The target is a peptidase S26 domain-containing protein from an Actinomycetes bacterium, possibly just one domain of it: MLVRALAVLLRPVVRRIEVVGVSMIPTYRPGEYVWAVRRWRPLRASVVVIVPLPEDRSREIMKRVETVTDQGVWLVGDNAQASTDSRSFGVVPIGAIRWLAYPQRLAIPNPA

The starting binder is a nanobody: QVQLQESGGGLVQAGGSLRLSCAASGSISDTAVITWYRQAPGKQREWVATMLSEDKIIYASSVEGRFTLSRDNAKNTVYLQMNSLKPEDTAVYYCNLFQDGEWYWGQGTQVTVSS

Predicted complex (target, then binder):
């Protein structure tokens, strides 16, 4: 019991991850690295998060919160044409969103 | 436990309209998230529209301006008004409800749009 409590307290609160795929272009590009930081603030629209992929929880995805609802959040990729997101898997419960991506960047509108 | 029952599907000519209903047998939360999906034969299920809240309704680009999602709080019923129907809208339409951490699905209603 005591050893497990110490292990929980030593869990990493930050980790480095590589952006894979194109769902967040142009805001984040494949091959760049970001920090996944344990969520420390309430979620709100525009925040970029890292969550387990709903259909394969061994993989993580990076998406932007479009809307916060009482049931959870609606997630979208900044590259709508190449993003599998809440339009496919629906609302993501608040409790599943434990990581924020840093640096946080504002969505950049795609030219035309 | 909530059970969903879709109705209002059928055969309609291109350019026509249908209104689908999704009635719940149990309580629907005022904060429930309501989604319509559709699935044509041999294709993956496609998102149509979602009511995230009373003031936030989003539509797939293929149906925006033609379909309208609404709810009747007194009857625990959701409606999908489908106008200017096209043969490409032919599919089984499914109502989906997310509340209290659970997903609920109806059995679907067939919409067939003839040219």
């Amino acid at each position: 019991m005591l050893v497990r409590a110490l292990a929980v307290l030593l869990r990493p609160v930050v980790r480095r991850i590589e952006v894979v795929g194109v769902s967040m272009i142009p805001t984040y590009r494949p091959g760049e690295y970001v920090w996944a930081v344990r969520r420390w603030r309430p979620l709100r629209a525009s925040v970029v998060v890292i969550v387990p992929l709903p259909e394969d929880r061994s993989r993580e995805i990076m998406k932007r919160v479009e809307t916060v609802t009482d049931q959870g959040v609606w997630l979208v990729g900044d590259n709508a044409q190449a993003s599998t997101d809440s339009r496919s898997f629906g609302v993501v419960p608040i409790g599943a969103i434990r990581w924020l991506a840093y640096p946080q960047r504002l969505a950049i509108p795609n030219p035309a | 436990q909530v059970q969903l029952q879709e109705s209002g599907g059928g055969l309609v000519q291109a350019g026509g309209s249908l209104r689908l209903s999704c009635a719940a047998s149990g309580s629907i939360s005022d904060t429930a998230v309501i989604t319509w999906y559709r699935q044509a034969p041999g294709k993956q299920r496609e998102w149509v529209a979602t009511m995230l809240s009373e003031d936030k309704i989003i539509y797939a680009s293929s149906v925006e301006g033609r379909f309208t999602l609404s709810r009747d709080n007194a009857k625990n019923t959701v409606y999908l008004q489908m106008n200017s129907l096209k043969p490409e809208d032919t599919a089984v339409y499914y109502c989906n409800l997310f509340q209290d951490g659970e997903w609920y699905w109806g059995q679907g209603t067939q919409v067939t749009v003839s040219s």

The site combines the target's strand residues Glu66, Thr67, Thr69 and Trp74, loop residues Asp70, Gln71, Val91 and Pro93, and a helical stretch from Arg87 to Phe89. Numbering is sequential along each chain, with no antibody scheme. All structures and shifts in binding here are computed, and none has been checked by measurement. Each variant changes the template, the best nanobody so far, and is compared with it.

Problem: What does p.Thr50Tyr + p.Phe98Gln do to the starting design?

Solution: It is predicted to weaken binding. In the template, Thr50 in CDR2 rests on the target's Trp74, and Phe98 in CDR3 on its Gln71 and Val91. The variant has no reliable placement. Crowding at 50 or losing the ring at 98 could be responsible.

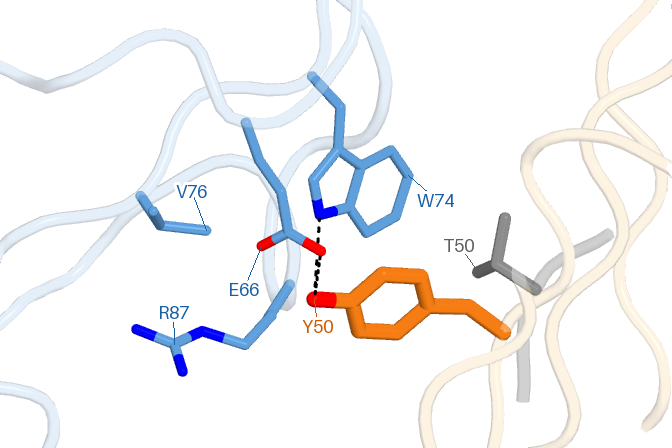
Here p.Thr50Tyr is shown near target Trp74 and Arg87, with the old side chain gray, the new one orange and target residues blue. Here and below, any dashes link polar atoms that lie close in one sampled model; a bond that most other predictions lack is treated as absent in the text.

Problem: How does p.Leu52Ile + p.Lys56Thr fare in CDR2?

Solution: It is inferior by the score. Leu52 lies against the target's Thr67, Thr69 and Trp74, while Lys56 only grazes its Glu66 and Thr67. The new binding mode is uncertain, but isoleucine's earlier branch may fit poorly, and threonine removes a positive charge near an acid.

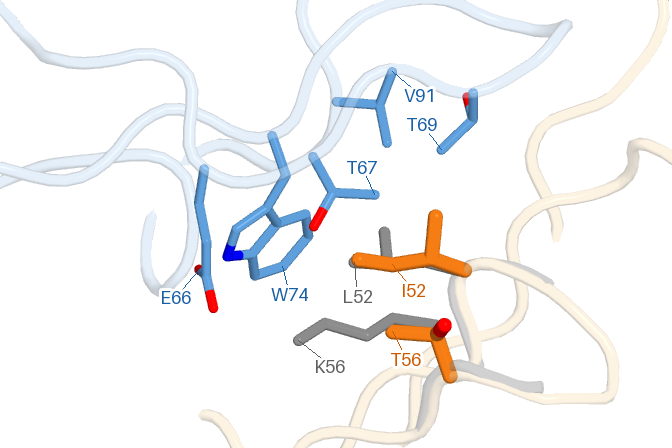
The p.Leu52Ile + p.Lys56Thr variant is overlaid on the template's pose, near target Glu66, Thr67, Thr69 and Trp74.

Problem: What about p.Thr31Ile + p.Lys56Ile?

Solution: The pair is expected to hurt. Thr31 in CDR1 touches the target's Asp70 and hydrogen-bonds to its Gln71. No dependable complex emerges, perhaps because isoleucine offers neither a hydroxyl at 31 nor a charge at 56.

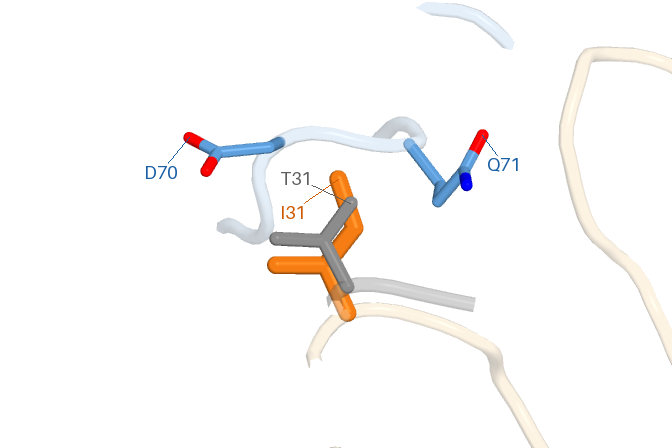
The p.Thr31Ile change is drawn with target Asp70 and Gln71.

Problem: What happens with p.Thr50Ile alone?

Solution: The predicted effect is negative, and the pose becomes uncertain. Isoleucine branches like threonine but is larger and lacks the hydroxyl, so the spot against the target's Trp74 seems to prefer something small or partly polar.

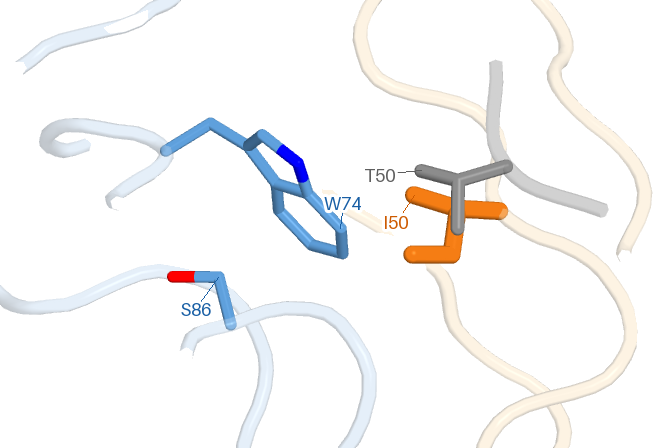
The p.Thr50Ile change appears beside target Trp74 and Ser86.

Problem: How does CDR1 respond to p.Thr31Ala + p.Ala32Ser?

Solution: The predicted effect is about neutral, and the template stays. Thr31's contacts with the target's Asp70 and Gln71 disappear, as does Ala32's faint touch on Gln71, and neither new residue makes steady contact. The nanobody also sits differently, so this says little about Thr31's worth in the original pose.

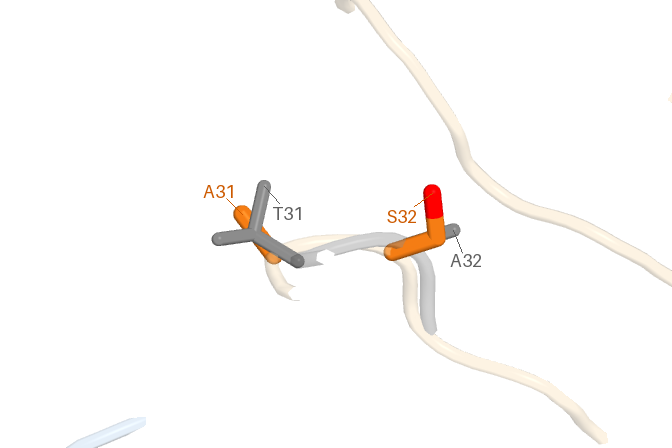
The p.Thr31Ala + p.Ala32Ser changes are shown with the old binder overlaid on the new pose and no target residue close enough to draw.

Problem: What follows from p.Val33His + p.Thr50Phe?

Solution: This variant is predicted to bind worse. Val33 in CDR1 nestles against the target's Gln71 and Val91, and Thr50 against its Trp74. Rings may be too bulky for these spots, though there is no trustworthy structure to show it.

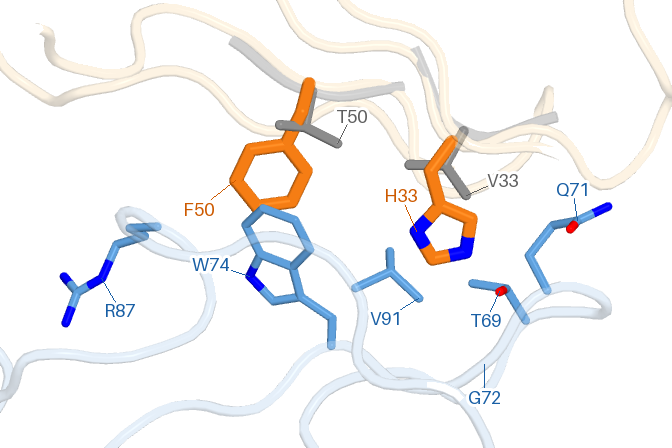
The p.Val33His + p.Thr50Phe variant is superposed on the template's pose, near target Gln71, Trp74 and Val91.

Problem: How does p.Thr31Glu + p.Leu52Trp compare?

Solution: It is inferior by the score, and its placement is unresolved. Glutamate could be repelled by the target's Asp70, which Thr31 touches, and tryptophan could overfill Leu52's place beside the target's Trp74.

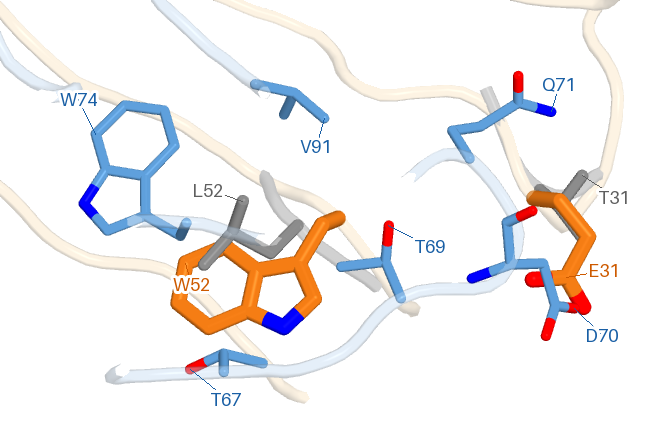
The p.Thr31Glu + p.Leu52Trp variant is laid over the template's pose, with target Thr69, Asp70, Gln71 and Trp74.

Problem: What is the effect of p.Ala32Asp + p.Ile58Tyr?

Solution: It is predicted to weaken binding. Ala32 brushes the target's Gln71, and Ile58 in CDR2 leans on its Trp74. With no clear pose for the variant, the new charge and the larger ring are both suspects.

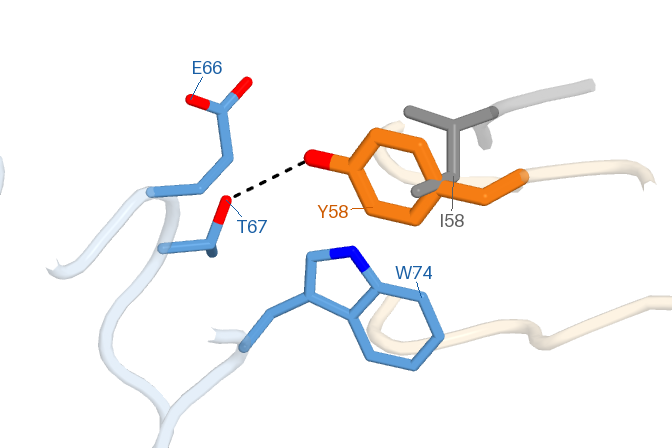
The p.Ile58Tyr change is shown among target Glu66, Thr67 and Trp74.

Problem: Where does p.Leu52Asp + p.Phe98Ile lead?

Solution: The predicted effect is negative, with no convincing complex. Aspartate brings a charge to where Leu52 meets the target's Trp74, which is probably costly, and isoleucine may not cover the target's Gln71 and Val91 as Phe98 does.

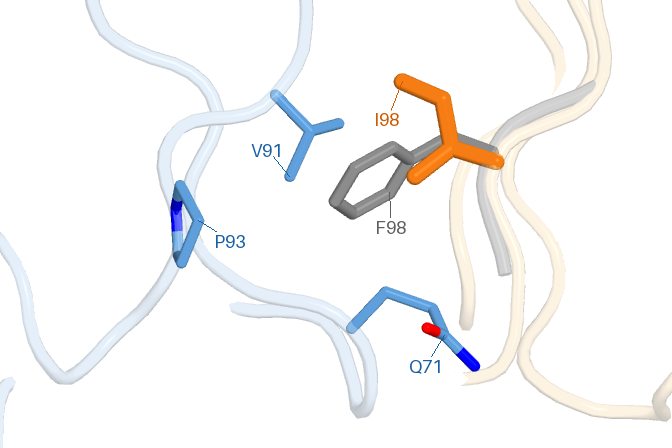
The p.Phe98Ile change is overlaid on the template's pose, near target Gln71, Val91 and Pro93.

Problem: What does p.Lys56Arg + p.Ile58Leu do?

Solution: It is predicted to strengthen binding and becomes the template. Where Lys56 hardly reaches the target, Arg56 forms a salt bridge with its Glu66, plausibly helped by arginine's long reach and broad charged tip. Leu58 keeps Ile58's contact with the target's Trp74 and also packs against Glu66. Either change could supply the gain.

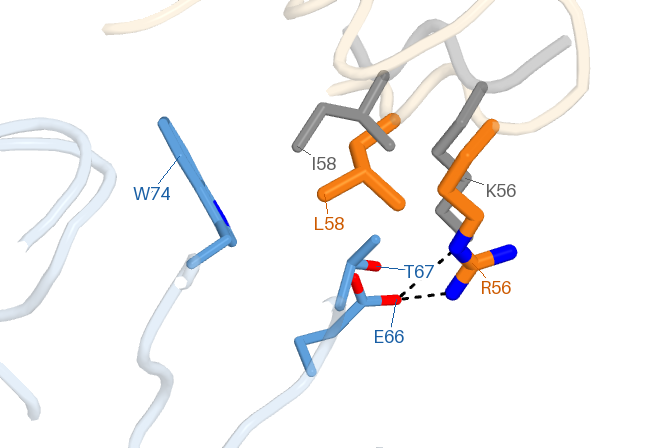
The p.Lys56Arg + p.Ile58Leu changes are drawn with target Glu66, Thr67 and Trp74.

Problem: How does p.Asp30Ser + p.Phe98Tyr fare?

Solution: It is superior by the score, and both changes carry forward. Position 30 in CDR1 has no steady target contact before or after, and Tyr98 covers the target's Gln71 and Val91 as phenylalanine does. The ring is preserved, but the contacts do not explain the improvement.

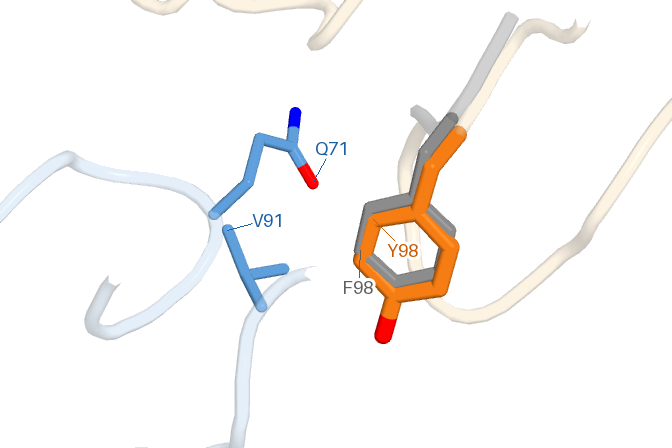
The p.Phe98Tyr change appears with target Gln71 and Val91.

Problem: What comes of p.Ser53Thr + p.Glu54Lys in CDR2?

Solution: The pair is expected to help and joins the template. Ser53 has no lasting contact, whereas Thr53 just reaches the target's Thr69. Neither residue at 54 engages the target. Reversing that charge might suit a site containing the target's Glu66 and Asp70, but this is conjecture.

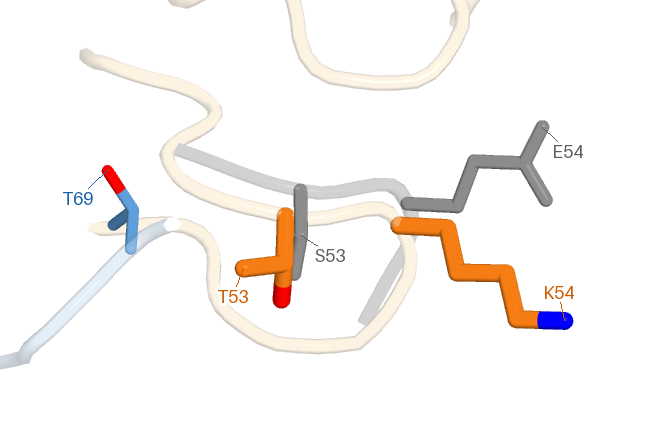
The p.Ser53Thr + p.Glu54Lys changes are shown with target Thr69.

Problem: What happens with p.Leu52His + p.Tyr98Gly?

Solution: The variant is predicted to bind far worse and has no reliable pose. Histidine puts a polar ring in Leu52's place by the target's Trp74, while glycine removes the side chain covering its Gln71 and Val91. Both patches may suffer.

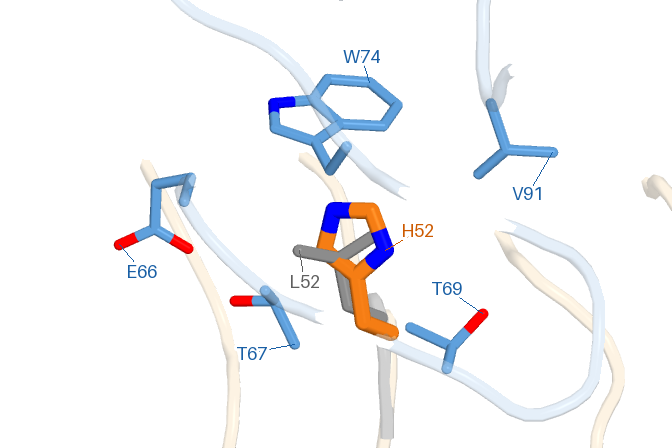
The p.Leu52His change is superposed on the template's pose, near target Thr67, Thr69 and Trp74.

Problem: And p.Leu52Tyr by itself?

Solution: The predicted effect is strongly negative. This single change is enough to leave the binding mode undefined. The surface formed by the target's Thr67, Thr69 and Trp74 apparently suits leucine's compact, nonpolar shape much better than a long, flat ring.

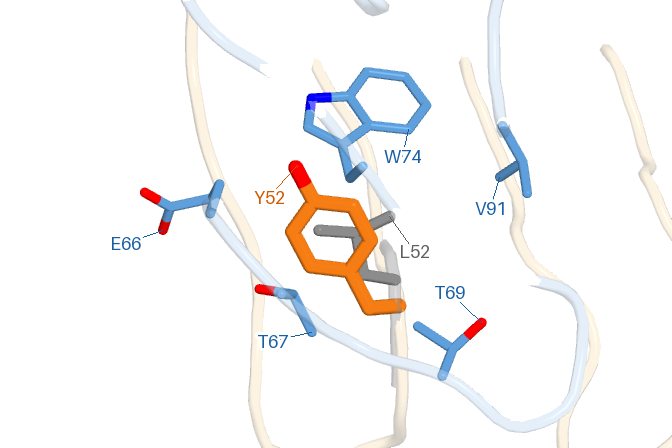
The p.Leu52Tyr change is drawn among target Thr67, Thr69 and Trp74.

Problem: What does p.Trp103Lys do in CDR3?

Solution: It is predicted to strengthen binding and is kept. Trp103 lies against the target's Phe89 and Gly90, whereas Lys103 hydrogen-bonds to the Phe89 backbone. A flexible donor seems to serve this spot better than a bulky ring.

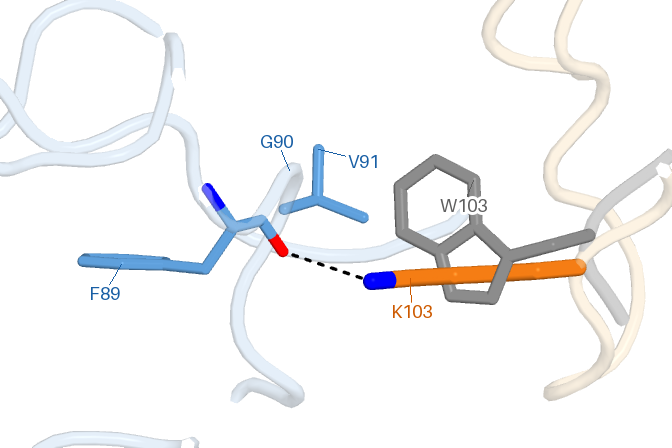
The p.Trp103Lys change appears near target Phe89, Gly90 and Val91.

Problem: How does p.Leu58His compare?

Solution: It is expected to hurt. His58 still touches the target's Trp74 and trades leucine's packing on its Glu66 for a hydrogen bond. Elsewhere, the nanobody's framework Tyr37 loses its hydrogen bond to the backbone of the target's Arg87. The new bond apparently does not repay these losses.

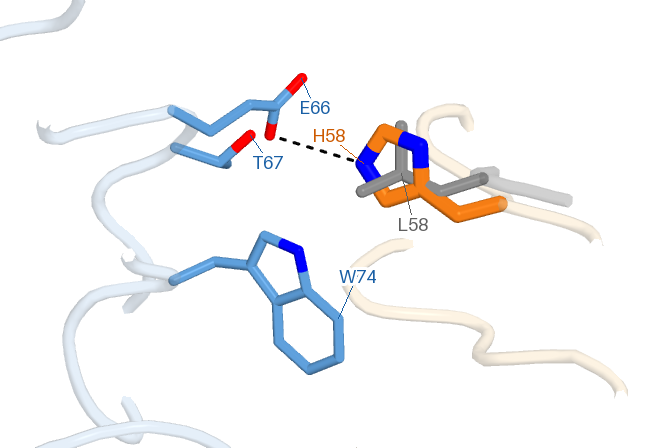
The p.Leu58His change is shown with target Glu66, Thr67 and Trp74.

Problem: What is the effect of p.Leu52His + p.Lys103Trp?

Solution: It is far inferior by the score, with no credible placement. The changes remove Leu52's packing and Lys103's bond to the target's Phe89. Since earlier templates dock with Trp103, histidine at 52 is the likelier cause of the lost pose.

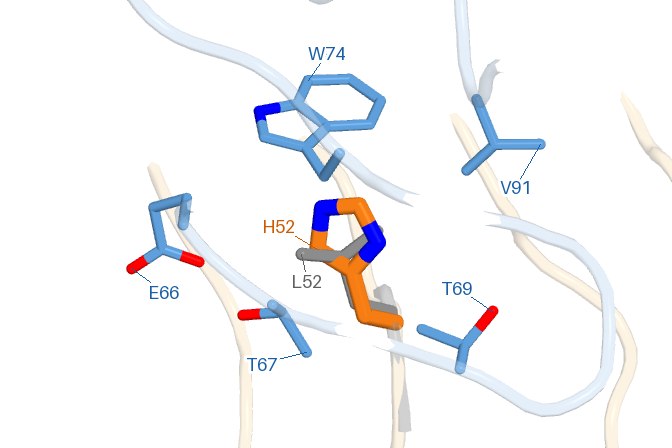
The p.Leu52His change is laid over the template's pose, beside target Thr67, Thr69 and Trp74.

Problem: How does p.Arg56Tyr + p.Leu58Ile fare?

Solution: It is predicted to bind worse. Tyr56 hydrogen-bonds to the target's Glu66 and packs against it and Thr67, but the salt bridge is gone. Ile58 retains only the target's Trp74, with which the nanobody's framework Trp47 loses touch. The missing charge, the reduced packing or both may be to blame.

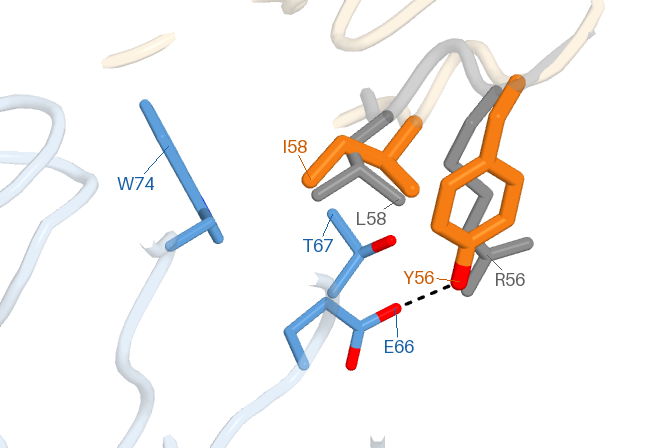
The p.Arg56Tyr + p.Leu58Ile changes are drawn with target Glu66, Thr67 and Trp74.

The best design carries p.Asp30Ser + p.Ser53Thr + p.Glu54Lys + p.Lys56Arg + p.Ile58Leu + p.Phe98Tyr + p.Trp103Lys. It has a confidently modelled interface and is predicted to bind far better than the start: QVQLQESGGGLVQAGGSLRLSCAASGSISSTAVITWYRQAPGKQREWVATMLTKDRILYASSVEGRFTLSRDNAKNTVYLQMNSLKPEDTAVYYCNLYQDGEKYWGQGTQVTVSS

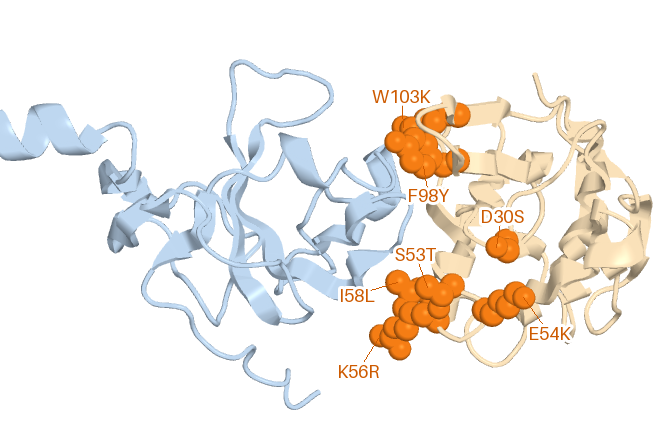
The final complex has the target in pale blue, the binder in pale orange and side chains that differ from the start as orange spheres.

The predictions favor a close fit around the target's Trp74, supplied by the binder's Trp47, small Thr50 and leucines at 52 and 58. On the target's Gln71 and Val91, they favor the binder's compact Val33 and an aromatic ring at 98.

Polar contacts complete the modelled interface. The binder's Arg56 pairs with the target's Glu66, and its Lys103 and Tyr37 bond to the target's backbone at Phe89 and Arg87. Its Thr31 and the backbone of its Asp100 both bond to the target's Gln71.

In the binder, the predictions argue against enlarging Thr50, putting a ring at 58, dropping the ring at 98 or the positive charge at 56, and above all replacing Leu52. Many of these warnings rest on paired changes, and the cleanest come from Ile50, Tyr52 and His58, each tried alone.